Substitutions in an antibody Fv modelled against a Lysobacter DUF952 protein

An arginine on a strand of the target, a DUF952 domain-containing protein from Lysobacter, stood out at the binding site, hydrogen-bonded to the backbone of the antibody's CDR-H3. All structures and effects described here were computed, not measured, with each design judged at its predicted interface.

Target sequence: MSSIDRDAAPEHGAATVSGADERKPAARAEFAGTHPRPDTIFHFATPADWQRAQASGAYAPDGWTREGFVHCATLAQLDGVIERHQRGRGALLRLSIDAAALGAALRYDWSERSGDYFPHVYAPIPLDAVRAVEPFAAPP

Starting design: VH: QVQLVQSGAEVKKPGASVKVSCKASGYTFTDYIMHWVRQAPGQGLEWMGYIVAHLSFTKYNEKFRGKATMTSDTSASTAYMELSSLRSDDTAVYYCARKSKNSHAFDYWGQGTTVTVSS VL: DIVMTQSPSTLSASVGDRVTITCKASQDVEFRVAWYQQKPGKAPKLLISDATNLESGVPSRFSGSGSGTEFTLTISSLQPDDFATYFCQQEHGFPWTFGQGTKLEIK

Predicted starting complex, target first:
Amino acid sequence: MSSIDRDAAPEHGAATVSGADERKPAARAEFAGTHPRPDTIFHFATPADWQRAQASGAYAPDGWTREGFVHCATLAQLDGVIERHQRGRGALLRLSIDAAALGAALRYDWSERSGDYFPHVYAPIPLDAVRAVEPFAAPP
Amino acid sequence: QVQLVQSGAEVKKPGASVKVSCKASGYTFTDYIMHWVRQAPGQGLEWMGYIVAHLSFTKYNEKFRGKATMTSDTSASTAYMELSSLRSDDTAVYYCARKSKNSHAFDYWGQGTTVTVSS
Amino acid sequence: DIVMTQSPSTLSASVGDRVTITCKASQDVEFRVAWYQQKPGKAPKLLISDATNLESGVPSRFSGSGSGTEFTLTISSLQPDDFATYFCQQEHGFPWTFGQGTKLEIK
Repeated sequence: MSSIDRDAAPEHGAATVSGADERKPAARAEFAGTHPRPDTIFHFATPADWQRAQASGAYAPDGWTREGFVHCATLAQLDGVIERHQRGRGALLRLSIDAAALGAALRYDWSERSGDYFPHVYAPIPLDAVRAVEPFAAPP
Repeated sequence: QVQLVQSGAEVKKPGASVKVSCKASGYTFTDYIMHWVRQAPGQGLEWMGYIVAHLSFTKYNEKFRGKATMTSDTSASTAYMELSSLRSDDTAVYYCARKSKNSHAFDYWGQGTTVTVSS
Repeated sequence: DIVMTQSPSTLSASVGDRVTITCKASQDVEFRVAWYQQKPGKAPKLLISDATNLESGVPSRFSGSGSGTEFTLTISSLQPDDFATYFCQQEHGFPWTFGQGTKLEIK
């Protein structure tokens, strides 16, 4: 149990966890590229943003430039993203995105709010990288 | 061995433009985002923006929008930054810096290109 | 913009001393801080990433600590090669920003 259940055990002495600290999992090792990344990542787009992407040739949600990246999720993260961020958004499109096509633009960044590493895309997503577009009805 | 080699120093008059190059070797150029950072004489470092080469996408620090134009030539593994309408306060050392894939840092830097703007 | 404020601005120390440089962020930047060393006429060199991660090839006398708004670079036993200017940098919010620098001088 304890050897399998090792929390974020940093490789050198410095990711200190104190009693009040944020806990970081072993995701630094994964961030260092020791863990495989999924081939497909997902994004929930409004129809308006998707339609705008058809004209421009690349997708990004309206207002994305404030943060400088597009928020995506892995398959395993979808239920949590739907619960936290998609309620009340009505009719959406779920984009399935080829991670390899994004190359260097795709990074996994730690989200303090969610307590996990999430795929962030530091450029608009080319339409060629979008492998599927599926209607999605966001829960109320 | 990762290496970023920049073009040589430039002396320009106000109103001119300059294009700085940064040639990468020792890694796959399109696997990493290239950033640009400037350092005015006797001052700290300022982040200018980045280019995602294989997507031809650029993001600028708003301070440098309209002043700097970042491009790349993936077949030559080279990033470029052009500065337009040069003024004396554009005098600085300009660095290219590779964004680490595995951390929140710039892991390799070019040697810097000094641009001097004087009348 | 997130302001990174270093202290002290200048530090005089002797070979063998333990030195500490502090960097304060104007807002929470989580762990997304790097430390760089810069010698005159040279490019910055990465020492520490993600607040605490020692970069490969950097001597173990360098260490980083902190999270949130306060970060520290420590050199446990100062060597002649360590006299330089040190910068912190945040990658939490655009524009990414650097501290103003700390010049470490030989006493």

Numbering is sequential along each chain. Antibody residues are marked VH or VL, and all others belong to the target. Each candidate was built on and compared with the template, the best design up to that point.

Candidate 1 carried VH Val52Leu, at a CDR-H2 valine that rested against Ala105. It was predicted to be severely damaging. No reliable binding pose emerged, perhaps because leucine branches farther from the backbone and put its bulk where there was little room.

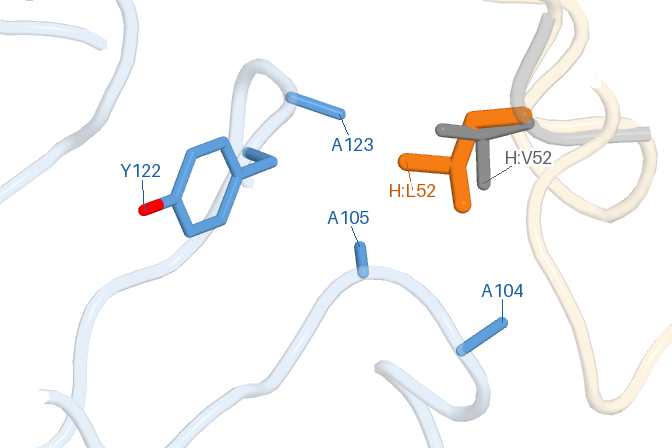
VH Val52Leu is overlaid on the template's pose, with the old side chain gray, the new one orange, and target Ala104, Ala105, Tyr122 and Ala123 blue. Throughout, dashed lines are the polar contacts of just the one model drawn; a bond that most other predictions lack is treated as absent in the text.

Candidate 2, VH Val52Ile, replaced the same valine beside Ala105. This substitution was predicted to be advantageous and entered the template. Isoleucine kept Ala105 and also reached Tyr122, although VH Asn102 lost its packing against Ala32. It probably preserved the fit of the β-branched valine while adding hydrophobic surface.

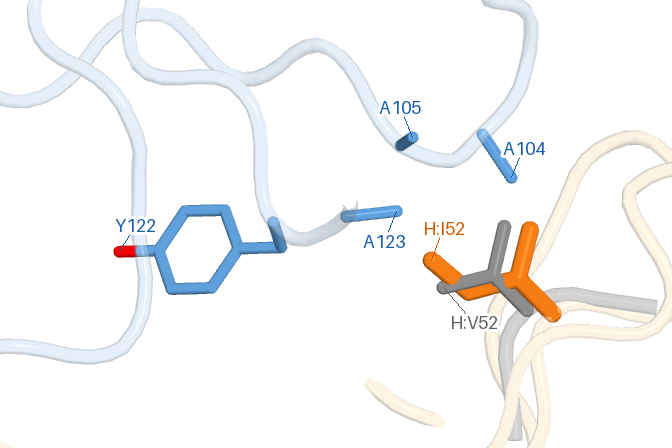
VH Val52Ile is shown with target Ala104, Ala105, Tyr122 and Ala123.

Candidate 3 introduced VL Gly93Ser in CDR-L3, where glycine had no lasting contact with the target. The predicted effect was severely damaging. Serine made no lasting contact either, so the contacts offered no explanation; the loop may need glycine's conformational freedom.

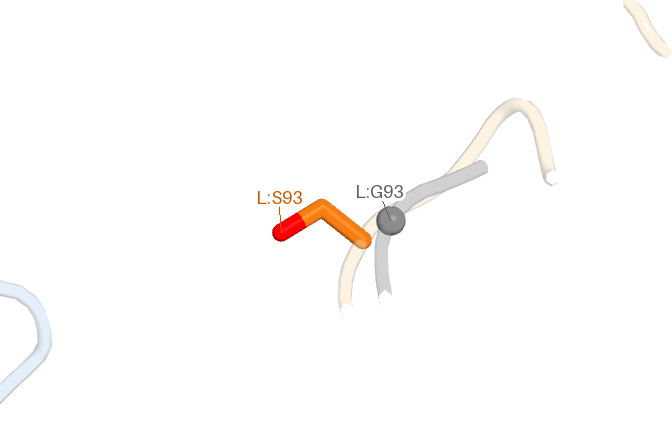
VL Gly93Ser is shown with no target residue near enough to draw.

In candidate 4, VL Phe31Tyr altered a CDR-L1 ring lying against Arg28, Trp110 and Glu112. It was predicted to be tolerated, with no net gain, and was not retained. Tyrosine kept all three contacts and hydrogen-bonded to the Trp110 backbone, while VH His54 gained a bond to the Ala101 backbone. These bonds may only have repaid the cost of displacing water.

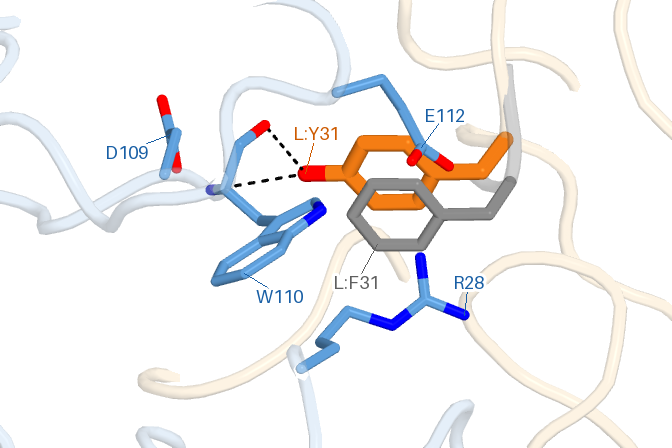
VL Phe31Tyr is shown with target Arg28, Asp109, Trp110 and Glu112.

Candidate 5 combined VH Phe57Tyr + VL Phe31Gln. The VH ring had contacted Trp64, Ala123 and Pro124, and the VL ring Arg28, Trp110 and Glu112. Together the substitutions were predicted to be highly damaging. The Fv could not be placed with confidence; added polarity at either site could have spoiled the packing.

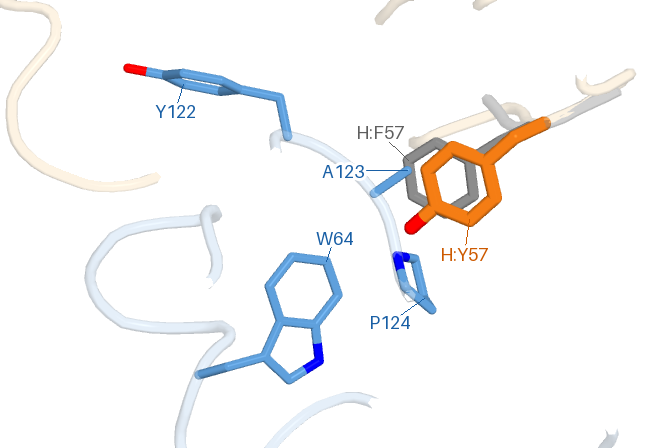
VH Phe57Tyr is shown with target Trp64, Tyr122, Ala123 and Pro124.

Candidate 6 carried VH His54Asn + VH Asn102Thr. The histidine had bonded to the Leu102 backbone and lain against Gly103, while the CDR-H3 asparagine grazed Ala32, Gly33 and Arg37. The pair was predicted to be damaging. The pose shifted, leaving VH Asn54 only skimming Ala101 through Ala104 and VH Thr102 brushing Arg28. VL Phe31 also lost Arg28, and VL Phe94 lost Tyr122. This general loosening was the likely cause, though neither substitution was tested alone.

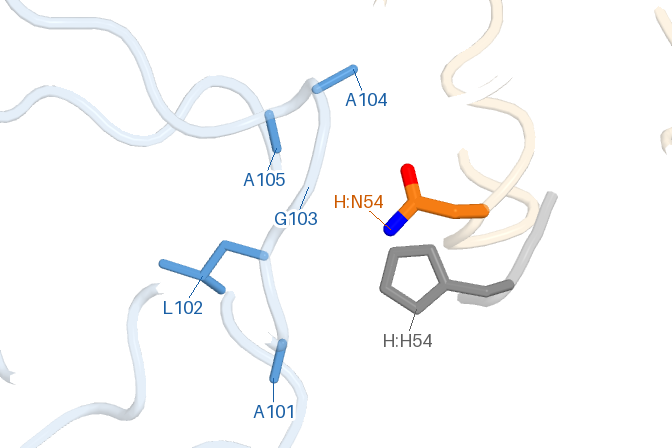
VH His54Asn is shown with target Ala101 through Ala105.

Candidate 7 paired VH Leu55Val + VL Asn53Phe. The leucine had made glancing contact with Ala101, Leu102, Ala105, Ala123 and Pro126, and the CDR-L2 asparagine with Ala29. The combination was predicted to be severely damaging and yielded no dependable pose. Such light contacts did not explain the loss, which might reflect altered loop shape or crowding by the new ring.

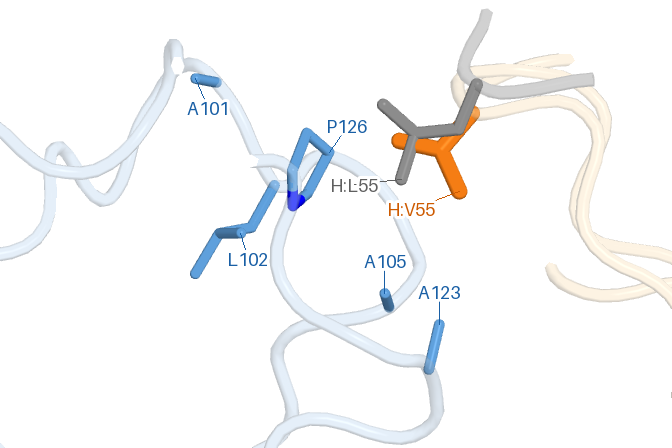
VH Leu55Val is shown with target Ala101, Leu102, Ala105, Ala123 and Pro126.

Candidate 8, VH Phe57Met, replaced the ring seated against Trp64, Ala123 and Pro124. This single change was predicted to be highly damaging. The binding mode became uncertain, suggesting that a flexible hydrophobic chain could not stand in for a flat ring against tryptophan and proline.

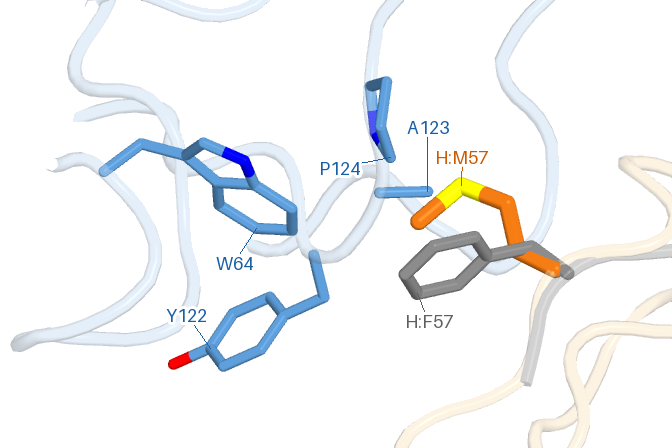
VH Phe57Met is overlaid on the template's pose beside target Trp64, Tyr122, Ala123 and Pro124.

Candidate 9 carried VH His54Asn + VH Thr58Val, both in CDR-H2. The histidine had engaged the Leu102 backbone and Gly103, whereas the threonine had no persistent target contact. The pair was predicted to be advantageous, and both substitutions were carried forward. Asparagine kept the Leu102 hydrogen bond, valine made no persistent contact, and VL Glu30 came close to the similarly charged Glu112. These contacts did not account for the gain. Comparison with candidate 6 suggested that the substitution accompanying VH His54Asn mattered.

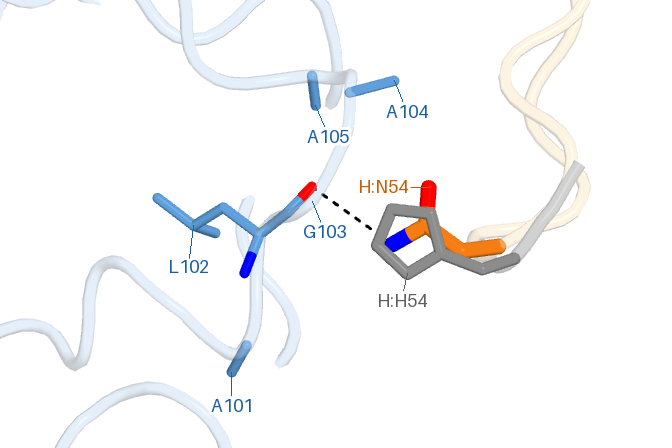
VH His54Asn is shown beside target Ala101, Leu102, Gly103, Ala104 and Ala105.

In candidate 10, VH Asp31Ser changed a CDR-H1 residue that only brushed Ala104. It was predicted to be damaging. Serine brushed Ala104 too, but the pose moved, VH Asn102 lost a hydrogen bond to Arg37, and VL Glu30 parted from Glu112. The aspartate may have helped indirectly to orient the Fv.

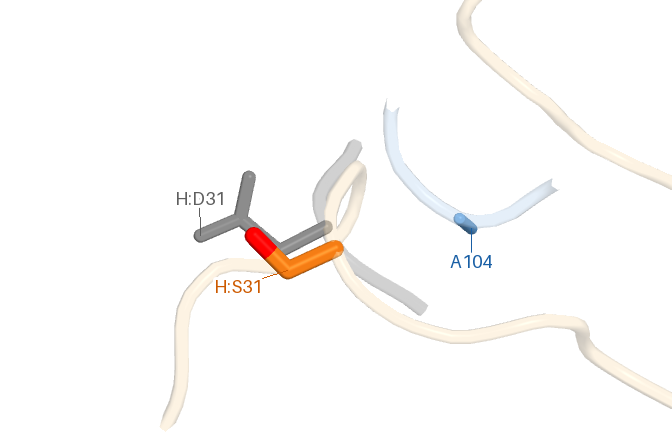
VH Asp31Ser is shown with target Ala104.

Candidate 11 combined VH Ile52Tyr + VH Phe57Val. The isoleucine had nestled against Ala104, Ala105 and Tyr122, and the phenylalanine against Trp64, Ala123 and Pro124. The predicted effect was severely damaging, and no credible pose was found. Tyrosine was plausibly too large for its site and valine too small, although their effects could not be separated.

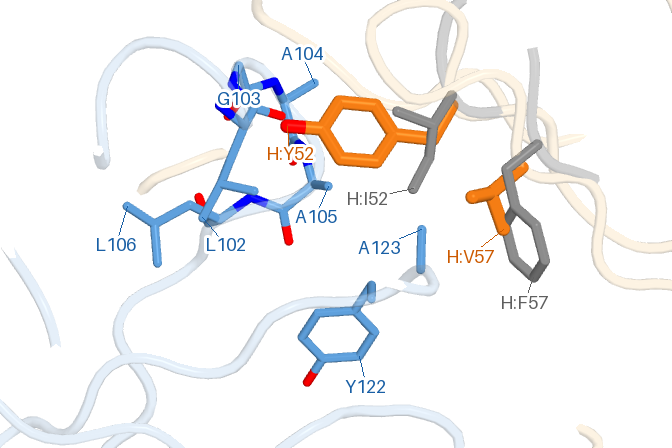
VH Ile52Tyr + VH Phe57Val is overlaid on the template's pose with target Leu102 through Leu106, Tyr122 and Ala123.

Candidate 12, VH Lys99Glu, reversed the charge of a CDR-H3 lysine that lay against the positively charged Arg107. Predicted to be advantageous, it became the template. Glutamate formed a salt bridge with Arg107, and VH His104 gained packing against Arg107 and hydrogen bonds to it and Asp109. Turning repulsion into attraction apparently outweighed the loss of the VH Asn102 bond to Arg37 and of VL Phe31 contacts with Arg28 and Glu112.

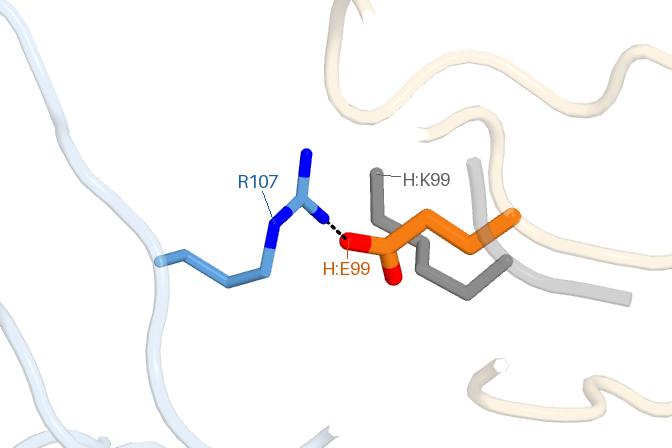
VH Lys99Glu is shown with target Arg107.

Candidate 13, VL Glu30Tyr, replaced a CDR-L1 glutamate that lay against the negatively charged Glu112. It was predicted to be tolerated but neutral, so the template stood. Tyrosine packed against Glu112 in a shifted pose, while VL Arg32 and VL His92 lost their contacts with Arg6. Those losses may have offset the relief of charge repulsion.

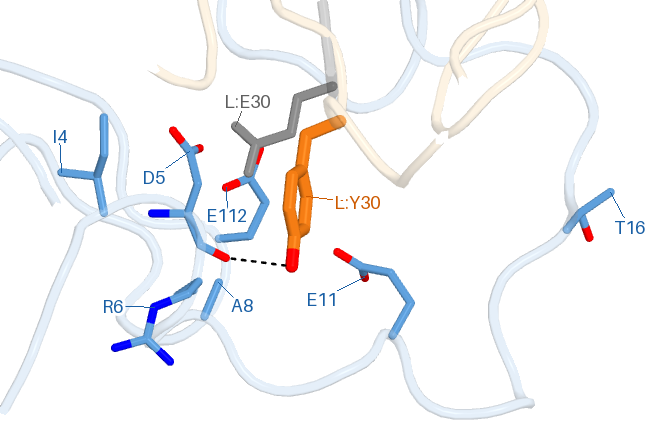
VL Glu30Tyr is shown with target residues including Ile4, Arg6 and Glu112.

Candidate 14 introduced VL His92Trp in CDR-L3, where histidine touched Ile4 and bonded through its backbone to Arg6. The substitution was predicted to be tolerated, without benefit, and was not kept. Tryptophan found no stable contact, and VL Arg32 ceased packing against Arg6, suggesting that the target's N-terminal segment contributed little.

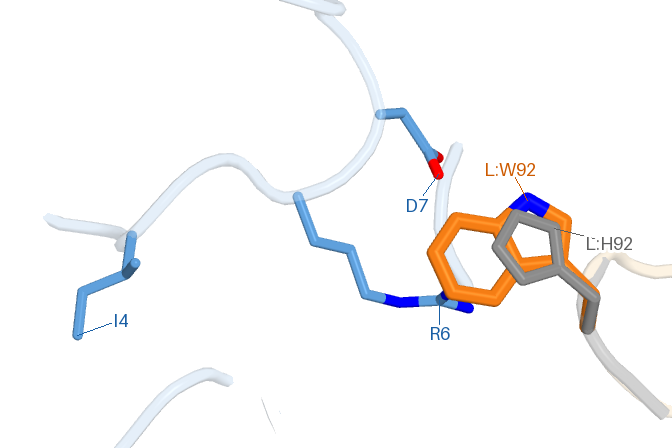
VL His92Trp is shown with target Ile4, Arg6 and Asp7.

The best design overall was candidate 12, carrying VH Val52Ile + VH His54Asn + VH Thr58Val + VH Lys99Glu. It was predicted to be far better than the starting design, and its interface was modelled with confidence.

Final design: VH: QVQLVQSGAEVKKPGASVKVSCKASGYTFTDYIMHWVRQAPGQGLEWMGYIIANLSFVKYNEKFRGKATMTSDTSASTAYMELSSLRSDDTAVYYCARESKNSHAFDYWGQGTTVTVSS VL: DIVMTQSPSTLSASVGDRVTITCKASQDVEFRVAWYQQKPGKAPKLLISDATNLESGVPSRFSGSGSGTEFTLTISSLQPDDFATYFCQQEHGFPWTFGQGTKLEIK

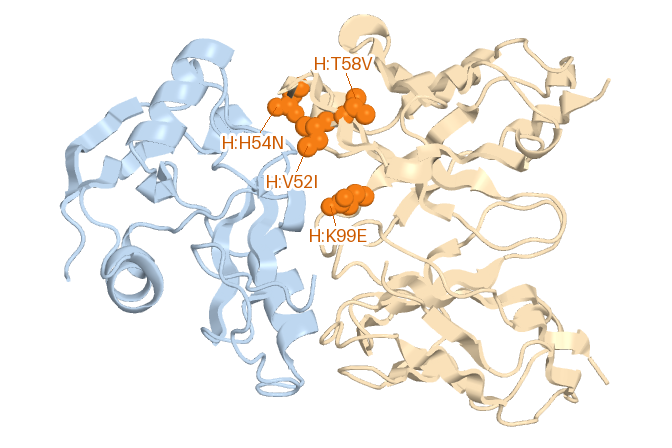
The final complex is shown with the target pale blue, the Fv pale orange, and side chains that differ from the start as orange spheres.

For this target, the predictions favored an acidic side chain at VH 99 facing Arg107, supported by VH His104 and the backbones of VH Ser100 and VH Ser103. In CDR-H2 they favored a β-branched hydrophobic residue, preferably isoleucine, at VH 52 against Ala105 and Tyr122, and phenylalanine at VH 57 against Trp64, Ala123 and Pro124. VH Tyr50 and VH Asn54 supplied hydrogen bonds to the target backbone, the asparagine being favored in company with VH Val58. Either phenylalanine or tyrosine suited VL 31 beside Trp110, while VL 30 and VL 92 each accepted a large aromatic residue without gain. The predictions argued against leucine at VH 52, methionine at VH 57, a positive charge at VH 99, and serine in place of VL Gly93 or VH Asp31, two residues that mattered despite having little or no contact with the target.